Q: The target is a methylated-DNA-[protein]-cysteine S-methyltransferase DNA binding domain-containing protein from Planctomycetota.

Target sequence: MAKVRWKPGAGSAWRDKRDREHPSHGKIVAIPDRMQKTFGRGTMLIPSPRAVDEIARTVRKGRVLTLGSLRAALAARAGADSACPLTTGIFVRIVAEAAEEDRREGLKRITPYWRIVRDDGSLIEKFPGGASAQARRLRGEGVRMTTSRPGASPKVANGTSRAG

Starting minibinder: MSSSERRKKFREMMKDFKELMKLEFKKTDISPESQKAWMDMFQEFLEEFMDFGEDSSSSPSDFDFLLL

Folding the sequences together gives this model.
């Protein structure tokens, strides 16, 4: 059987990936004993791009959500012990790229994916426009950023936007 | 953690994930066509991620994004 490659349609490839239903999306799997070093103990959610998109949409202007908190929210919503870090990361990128396709198609309010940051507050180079574009959006929304030196990517400052 | 250690950890996670999904597909009534389409899509993403050196010169943050 010839290898079938995923080939996106023109102008909407990422939106197709975000919106496509798949039987594995939302599955909660038991982590086998031998994989516990990799994934931990208990159950693990395989999320969906839609679930990631939905949580990203809840992050208000001036606030950020860490990747760890995103996974915790996904797991809690589904009743799982954890959410898969690999597929969550992939789906975060799908959501980000699809949001930019939405903007190019005329949507004025797109999923605010730039409000997702790493657990240490650092920014995500794989997002559309890189970390610099993400920083500009966050600064425009009132998120405090640190800039340690020229050429260094800024980080979200401790205590910013999620006072408390 | 060195970039070599992070790359090794990523590969180990990918191997375990592939096997875990194979076990999950055996438990379900998902059509062979659907299983193949999902695995092909995921393999394409894996191939893209294995090429991190071009997109992010020496940056370990790409692995942190995927592994966190």
């Amino acid at each position: 059987m010839a290898k079938v490659r995923w080939k996106p349609g023109a102008g909407s490839a990422w939106r197709d990936k975000r919106d496509r239903e798949h039987p594995s999306h939302g599955k909660i799997v038991a982590i086998p004993d031998r994989m516990q070093k990799t994934f931990g103990r208990g159950t693990m959610l395989i999320p969906s791009p839609r679930a990631v998109d939905e949580i990203a949409r809840t992050v208000r202007k001036g606030r950020v959500l860490t990747l760890g908190s995103l996974r915790a929210a996904l797991a809690a919503r589904a009743g799982a012990d954890s959410a898969c870090p690999l597929t969550t990361g992939i789906f975060v990128r799908i959501v980000a790229e699809a949001a930019e396709e939405d903007r190019r198609e005329g949507l004025k309010r797109i999923t605010p994916y730039w409000r997702i940051v790493r657990d240490d507050g650092s920014l995500i180079e794989k997002f559309p426009g890189g970390a610099s574009a993400q920083a500009r959006r966050l600064r425009g929304e009132g998120v405090r950023m640190t800039t340690s030196r020229p050429g260094a990517s800024p980080k979200v400052a401790n205590g910013t936007s999620r006072a408390g | 953690m060195s970039s070599s250690e992070r790359r090794k950890k990523f590969r180990e996670m990918m191997k375990d994930f592939k096997e875990l999904m194979k076990l999950e597909f055996k438990k379900t009534d998902i059509s062979p066509e659907s299983q193949k389409a999902w695995m092909d899509m995921f393999q394409e993403f894996l191939e893209e991620f294995m090429d991190f050196g071009e997109d992010s010169s020496s940056s370990p943050s790409d692995f942190d994004f995927l592994l966190l």

A: The structures and outcomes discussed here are computed by a model and have not been checked by measurement.

Q: What happens when the binder's Glu19 goes to Tyr and Asp62 to Asn?

A: The variant ranks lower than the start. The first helix and a loop each lose a negative charge, but neither design has a reliable placement on the target, so contacts cannot explain the drop.

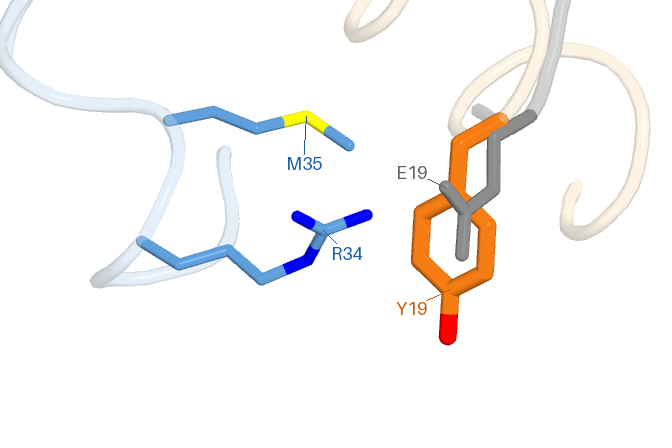
Glu19 to Tyr with the target's Arg34 and Met35; in close-ups, the old side chain is gray, the new one orange and target residues blue. Only one of the repeated predictions is pictured each time, with dashes for its possible hydrogen bonds; the text counts only contacts that most of the models share.

Q: What about Glu24 to Leu with Phe45 to His?

A: Predicted binding is reduced. The first helix gains a hydrophobic side chain and the second trades one for a more polar ring, with the binding mode still uncertain.

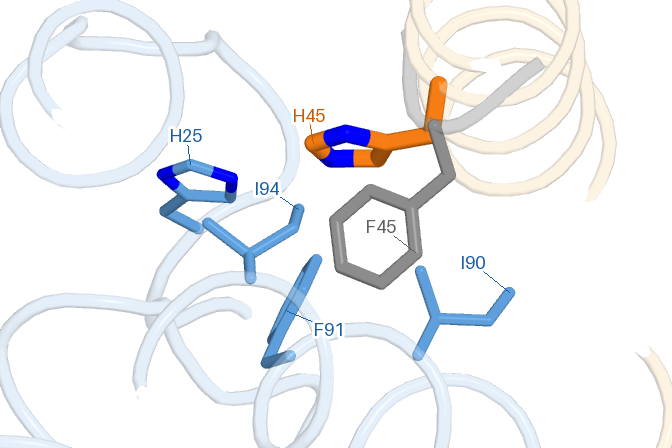
Phe45 to His, with the target's His25, Ile90, Phe91 and Ile94.

Q: Lys36 to Leu and Glu47 to Asp?

A: The ranking is about level with the start. Removing a positive charge and shortening an acid, both in the second helix, leaves the placement unresolved.

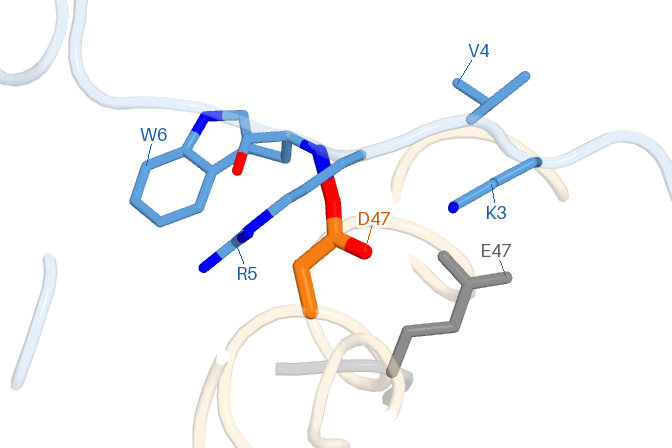
Glu47 to Asp, with the target's Lys3, Val4, Arg5 and Trp6.

Q: How does Leu20 to Ile fare alongside Glu48 to Arg?

A: It ranks lower. Isoleucine suits a helix less well than leucine, and arginine reverses a charge in the second helix. Either could matter, but there are no dependable contacts to judge by.

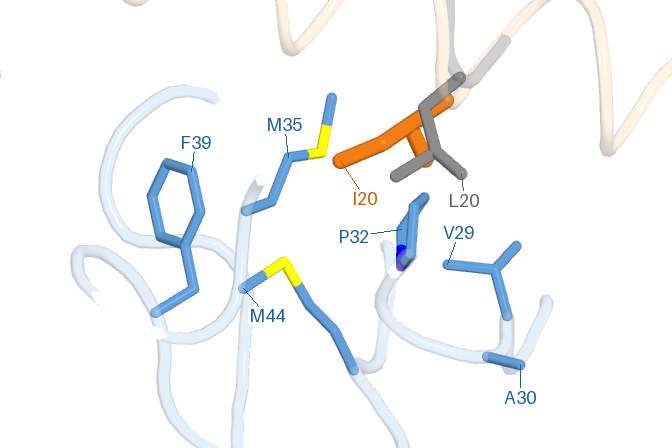
Leu20 to Ile, with the target's Val29, Pro32, Met35, Phe39 and Met44.

Q: And Glu24 to Lys with Ser34 to Asn?

A: Predicted binding is reduced. This reverses a charge in the first helix and enlarges a polar residue in the second, without settling where the binder sits.

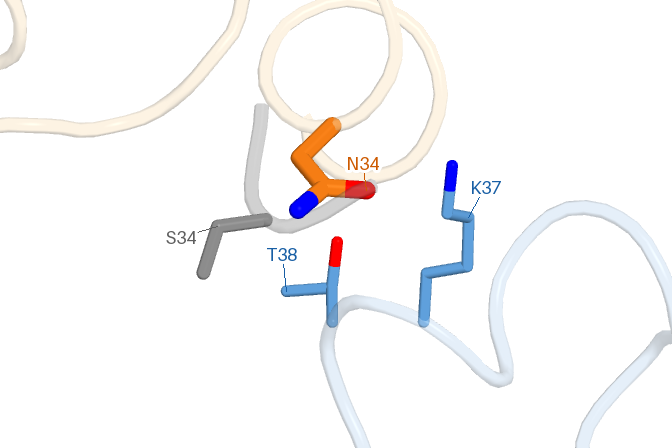
Ser34 to Asn, with the target's Lys37 and Thr38.

Q: What comes of Ile30 to Leu and Gln43 to Trp?

A: Predicted binding is essentially unchanged. A conservative swap between the helices and a bulky ring on the second yield no well-defined interface.

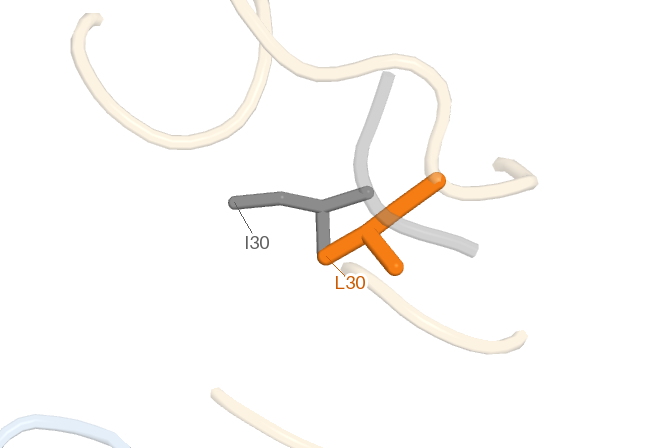
Ile30 to Leu, with no target residue near enough to draw.

Q: Gln43 to Arg together with Asp62 to Leu?

A: This ranks about the same as the start. The second helix gains a positive charge and the tail loses a negative one, and the placement stays uncertain.

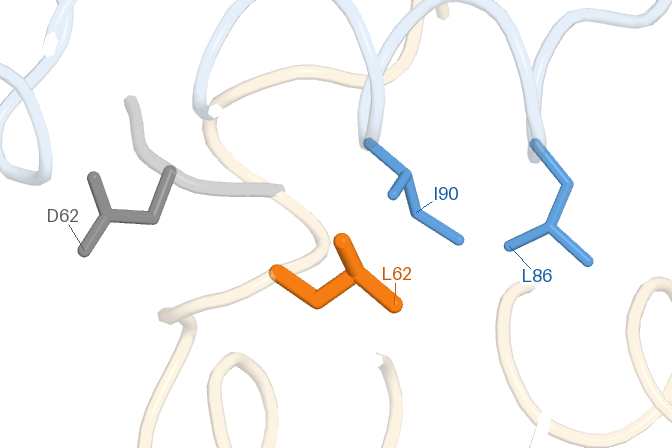
Asp62 to Leu, with the target's Leu86 and Ile90.

Q: What do Glu19 to Asp and Glu24 to Trp do?

A: The variant ranks lower. The first helix takes on a shorter acid and a large aromatic, but no trustworthy contacts show which is responsible.

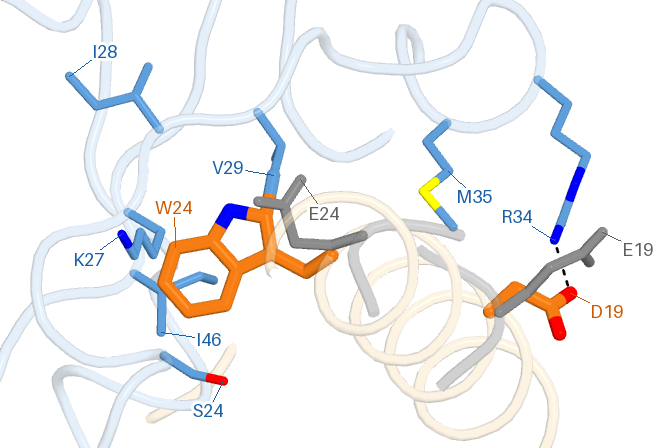
Glu24 to Trp and Glu19 to Asp, with target residues including Lys27, Val29, Arg34 and Ile46.

Q: How about Phe17 to Tyr and Glu19 to Val?

A: Predicted binding is reduced. The first helix gains a hydroxyl and swaps an acid for a branched hydrophobic residue. With the complex unresolved, the cause is unclear.

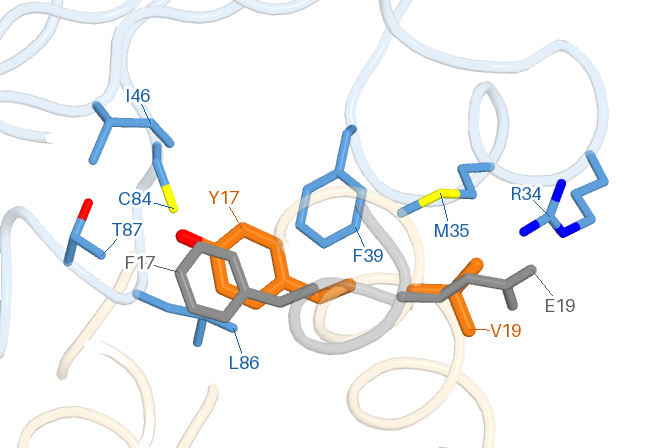
Phe17 to Tyr and Glu19 to Val, with target residues including Arg34, Met35, Cys84 and Leu86.

Q: Asp40 to Glu with Glu47 to Leu?

A: The ranking hardly moves. Lengthening one acid and removing another on the second helix gives no clear binding mode.

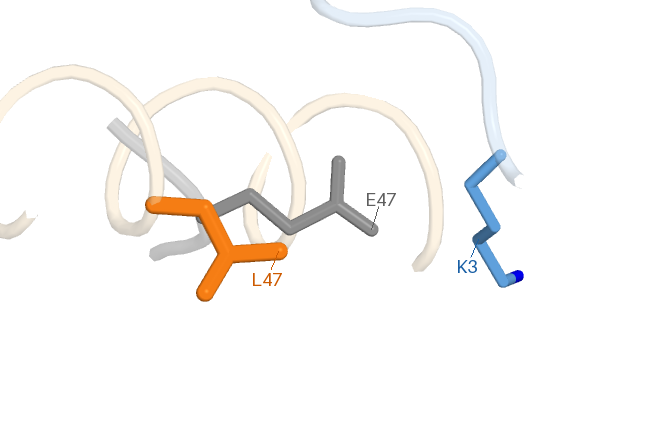
Glu47 to Leu, with the target's Lys3.

Q: And Met13 to Tyr with Glu19 to Ile?

A: Predicted binding is about unchanged. These first-helix changes add a ring and remove a charge without fixing the binder's placement. The start remains the best design so far.

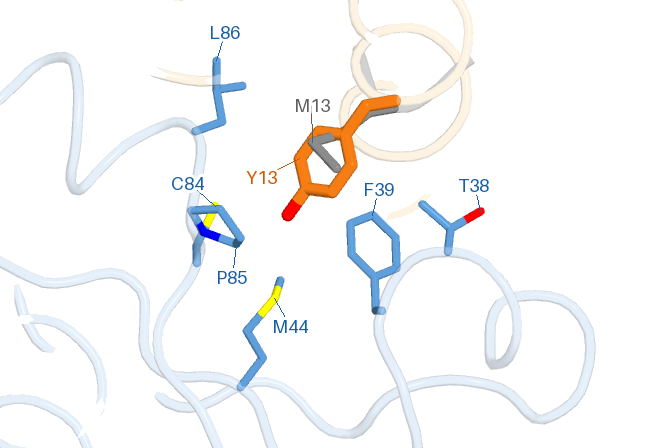
Met13 to Tyr, with target residues including Thr38, Phe39, Pro85 and Leu86.

Q: What happens with Phe42 to Val and Glu48 to Asp?

A: Predicted binding is improved, and this becomes the best design so far. The binder now has a credible placement, with Val42 against the target's Ile90 and Asp48 in a salt bridge with the target's Arg93. Smaller side chains may let the second helix seat against that target helix, though neither change is tested alone.

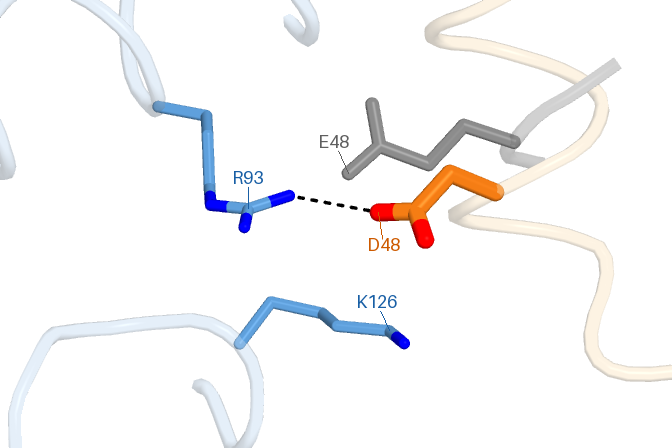
Glu48 to Asp, with the target's Arg93 and Lys126.

Q: From that design, what about Glu33 to Met and Val42 to Ala?

A: It ranks lower, and the placement becomes uncertain again. Glu33 has no lasting target contact, whereas Val42 rests on the target's Ile90. Alanine may be too small to keep that contact, though Met33 could also contribute.

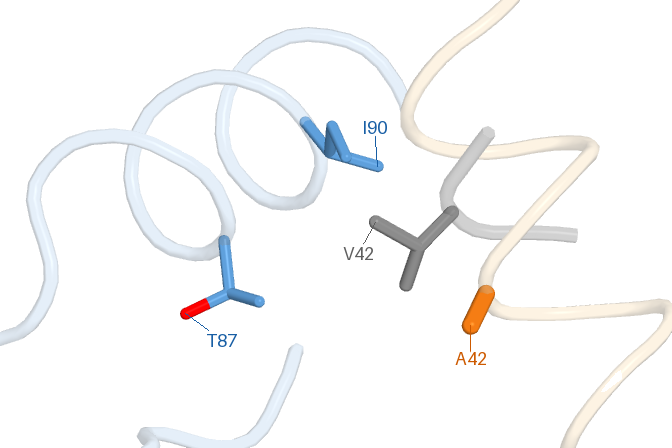
Val42 to Ala, with the target's Thr87 and Ile90.

Q: Phe45 to Val and Asp62 to Ile?

A: Predicted binding is reduced, with no reliable placement left. Asp62 makes no consistent contact, but Phe45 lies against the target's Trp14, Lys17, Ile90 and Ile94. Valine probably cannot cover that largely hydrophobic patch, making it the likelier cause.

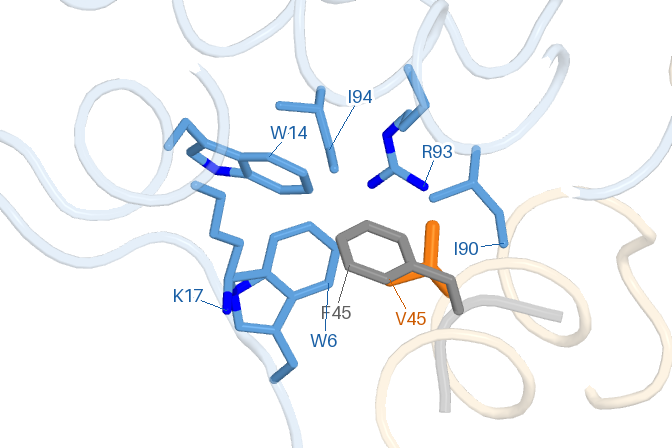
Phe45 to Val, with target residues including Trp14, Lys17, Ile90 and Ile94.

Q: What about Glu19 to Tyr paired with Asp64 to Lys?

A: The variant ranks far lower and loses its defined placement. Glu19 forms a salt bridge with the target's Arg34 and touches Met35, and tyrosine cannot supply that charge. Asp64, in the tail, sits near the target's Asp119 and Asp120, so lysine might seem a better match. Any such benefit is outweighed or never arises.

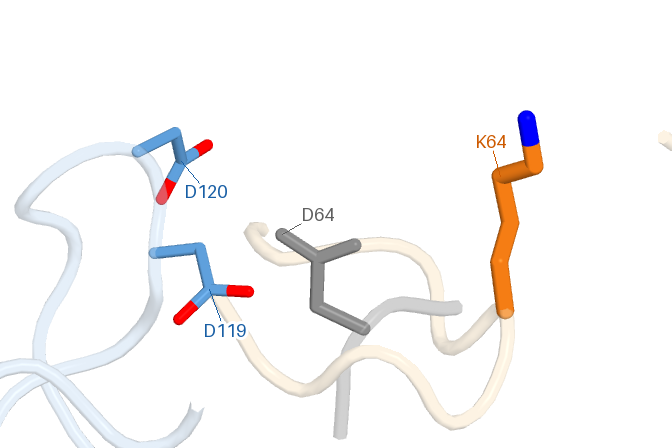
Asp64 to Lys, with the target's Asp119 and Asp120.

Q: How do Glu47 to Asp and Ser57 to Glu fare?

A: Predicted binding is greatly improved, and both changes join the best design so far. Neither position, in the second helix or the following loop, holds a steady target contact before or after, so contacts do not explain the gain. Asp47 made little difference alongside Leu36 earlier, but that background is too different to give Glu57 the credit.

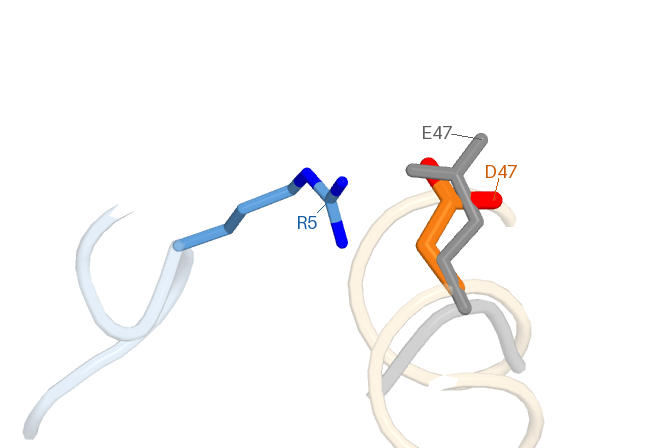
Glu47 to Asp, with the target's Arg5.

Q: Ser34 to Asn with Leu67 to His?

A: This ranks far lower. Ser34, in the second helix, hydrogen-bonds to the target's His22 through both backbone and side chain, while Asn34 only grazes it. In the tail, Leu67 brushes the target's Arg71, Pro85 and Leu86, whereas His67 leans on Arg71 and hydrogen-bonds to Asp119. The binder's Val42 also loses the target's Ile90, suggesting that the new tail contacts cannot make up for a disturbed second helix.

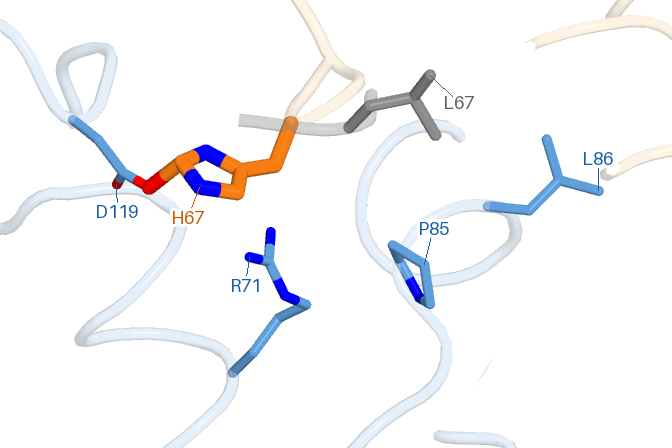
Leu67 to His, with the target's Arg71, Pro85, Leu86 and Asp119.

Q: And Glu24 to Leu with Thr28 to Glu?

A: It ranks higher, and both first-helix changes are kept. Glu24 touches only the target's Val29, while Leu24 also reaches Ser24, Lys27 and Ile46, a partly hydrophobic surface that plausibly suits it. Glu28 rests against the target's Lys27, which Thr28 only skims.

Elsewhere, the binder's Met14, Leu20 and Leu23 gain contacts with the target's Leu86, Met44 and Pro32, respectively, while its Phe10, Met13 and Glu19 lose those with Leu86, Pro85 and Met35. Leu24 ranked lower when paired with His45 in the starting design, so its value may depend on context.

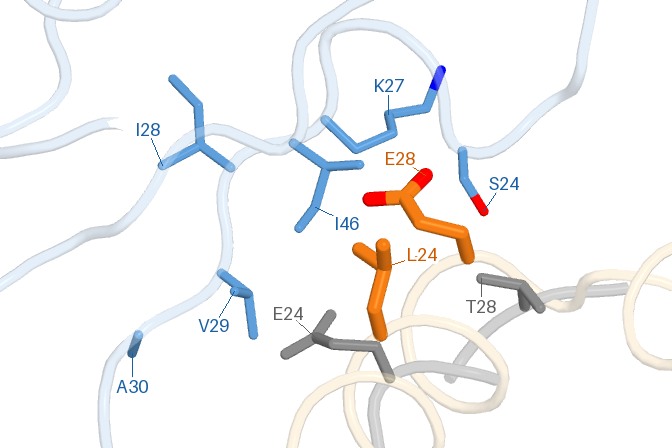
Glu24 to Leu and Thr28 to Glu, with target residues including Ser24, Lys27, Val29 and Ile46.

Q: Which design is best overall?

A: That last variant, which ranks far higher than the start and has a confidently predicted interface. It carries Glu24 to Leu, Thr28 to Glu, Phe42 to Val, Glu47 to Asp, Glu48 to Asp and Ser57 to Glu.

Final sequence: MSSSERRKKFREMMKDFKELMKLLFKKEDISPESQKAWMDMVQEFLDDFMDFGEDSESSPSDFDFLLL

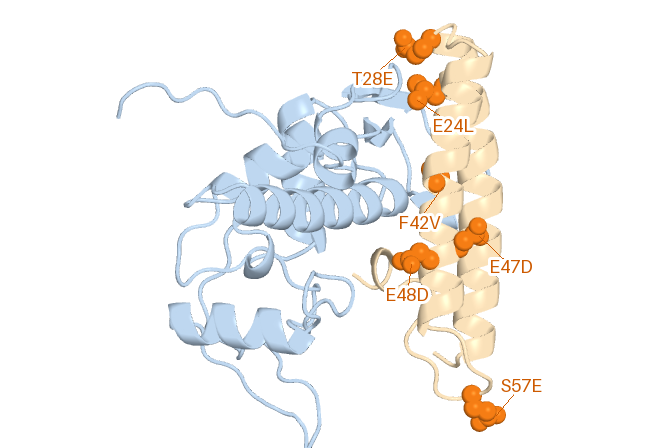
The final complex, with the target pale blue, the binder pale orange and side chains that differ from the start as orange spheres.

Q: What does this target want from a binder?

A: The predictions favor hydrophobic side chains on both helices. On the first, Leu20 and Leu24 cover the target's surface around Val29, Met44 and Ile46, while Met13, Met14 and Phe17 meet its Leu86. On the second, Trp38 lies against the target's His22, His25 and Phe91, a mid-sized Val42 against Ile90, and an aromatic Phe45 against Trp14, Ile90 and Ile94. The tail's Phe65 and Leu66 also reach the target's Leu86.

Acids pair with the target's basic residues: Asp16 and Glu19 with Arg34, Glu44 with Lys17, Asp48 with Arg93, and Asp64 with Arg118. A small polar Ser34 appears to suit the target's His22.

The predictions argue against shrinking Val42 or Phe45, swapping Ser34 for asparagine, or giving up the acids at binder positions 19 and 64. Each warning comes from paired changes, so the role of any single residue remains an inference.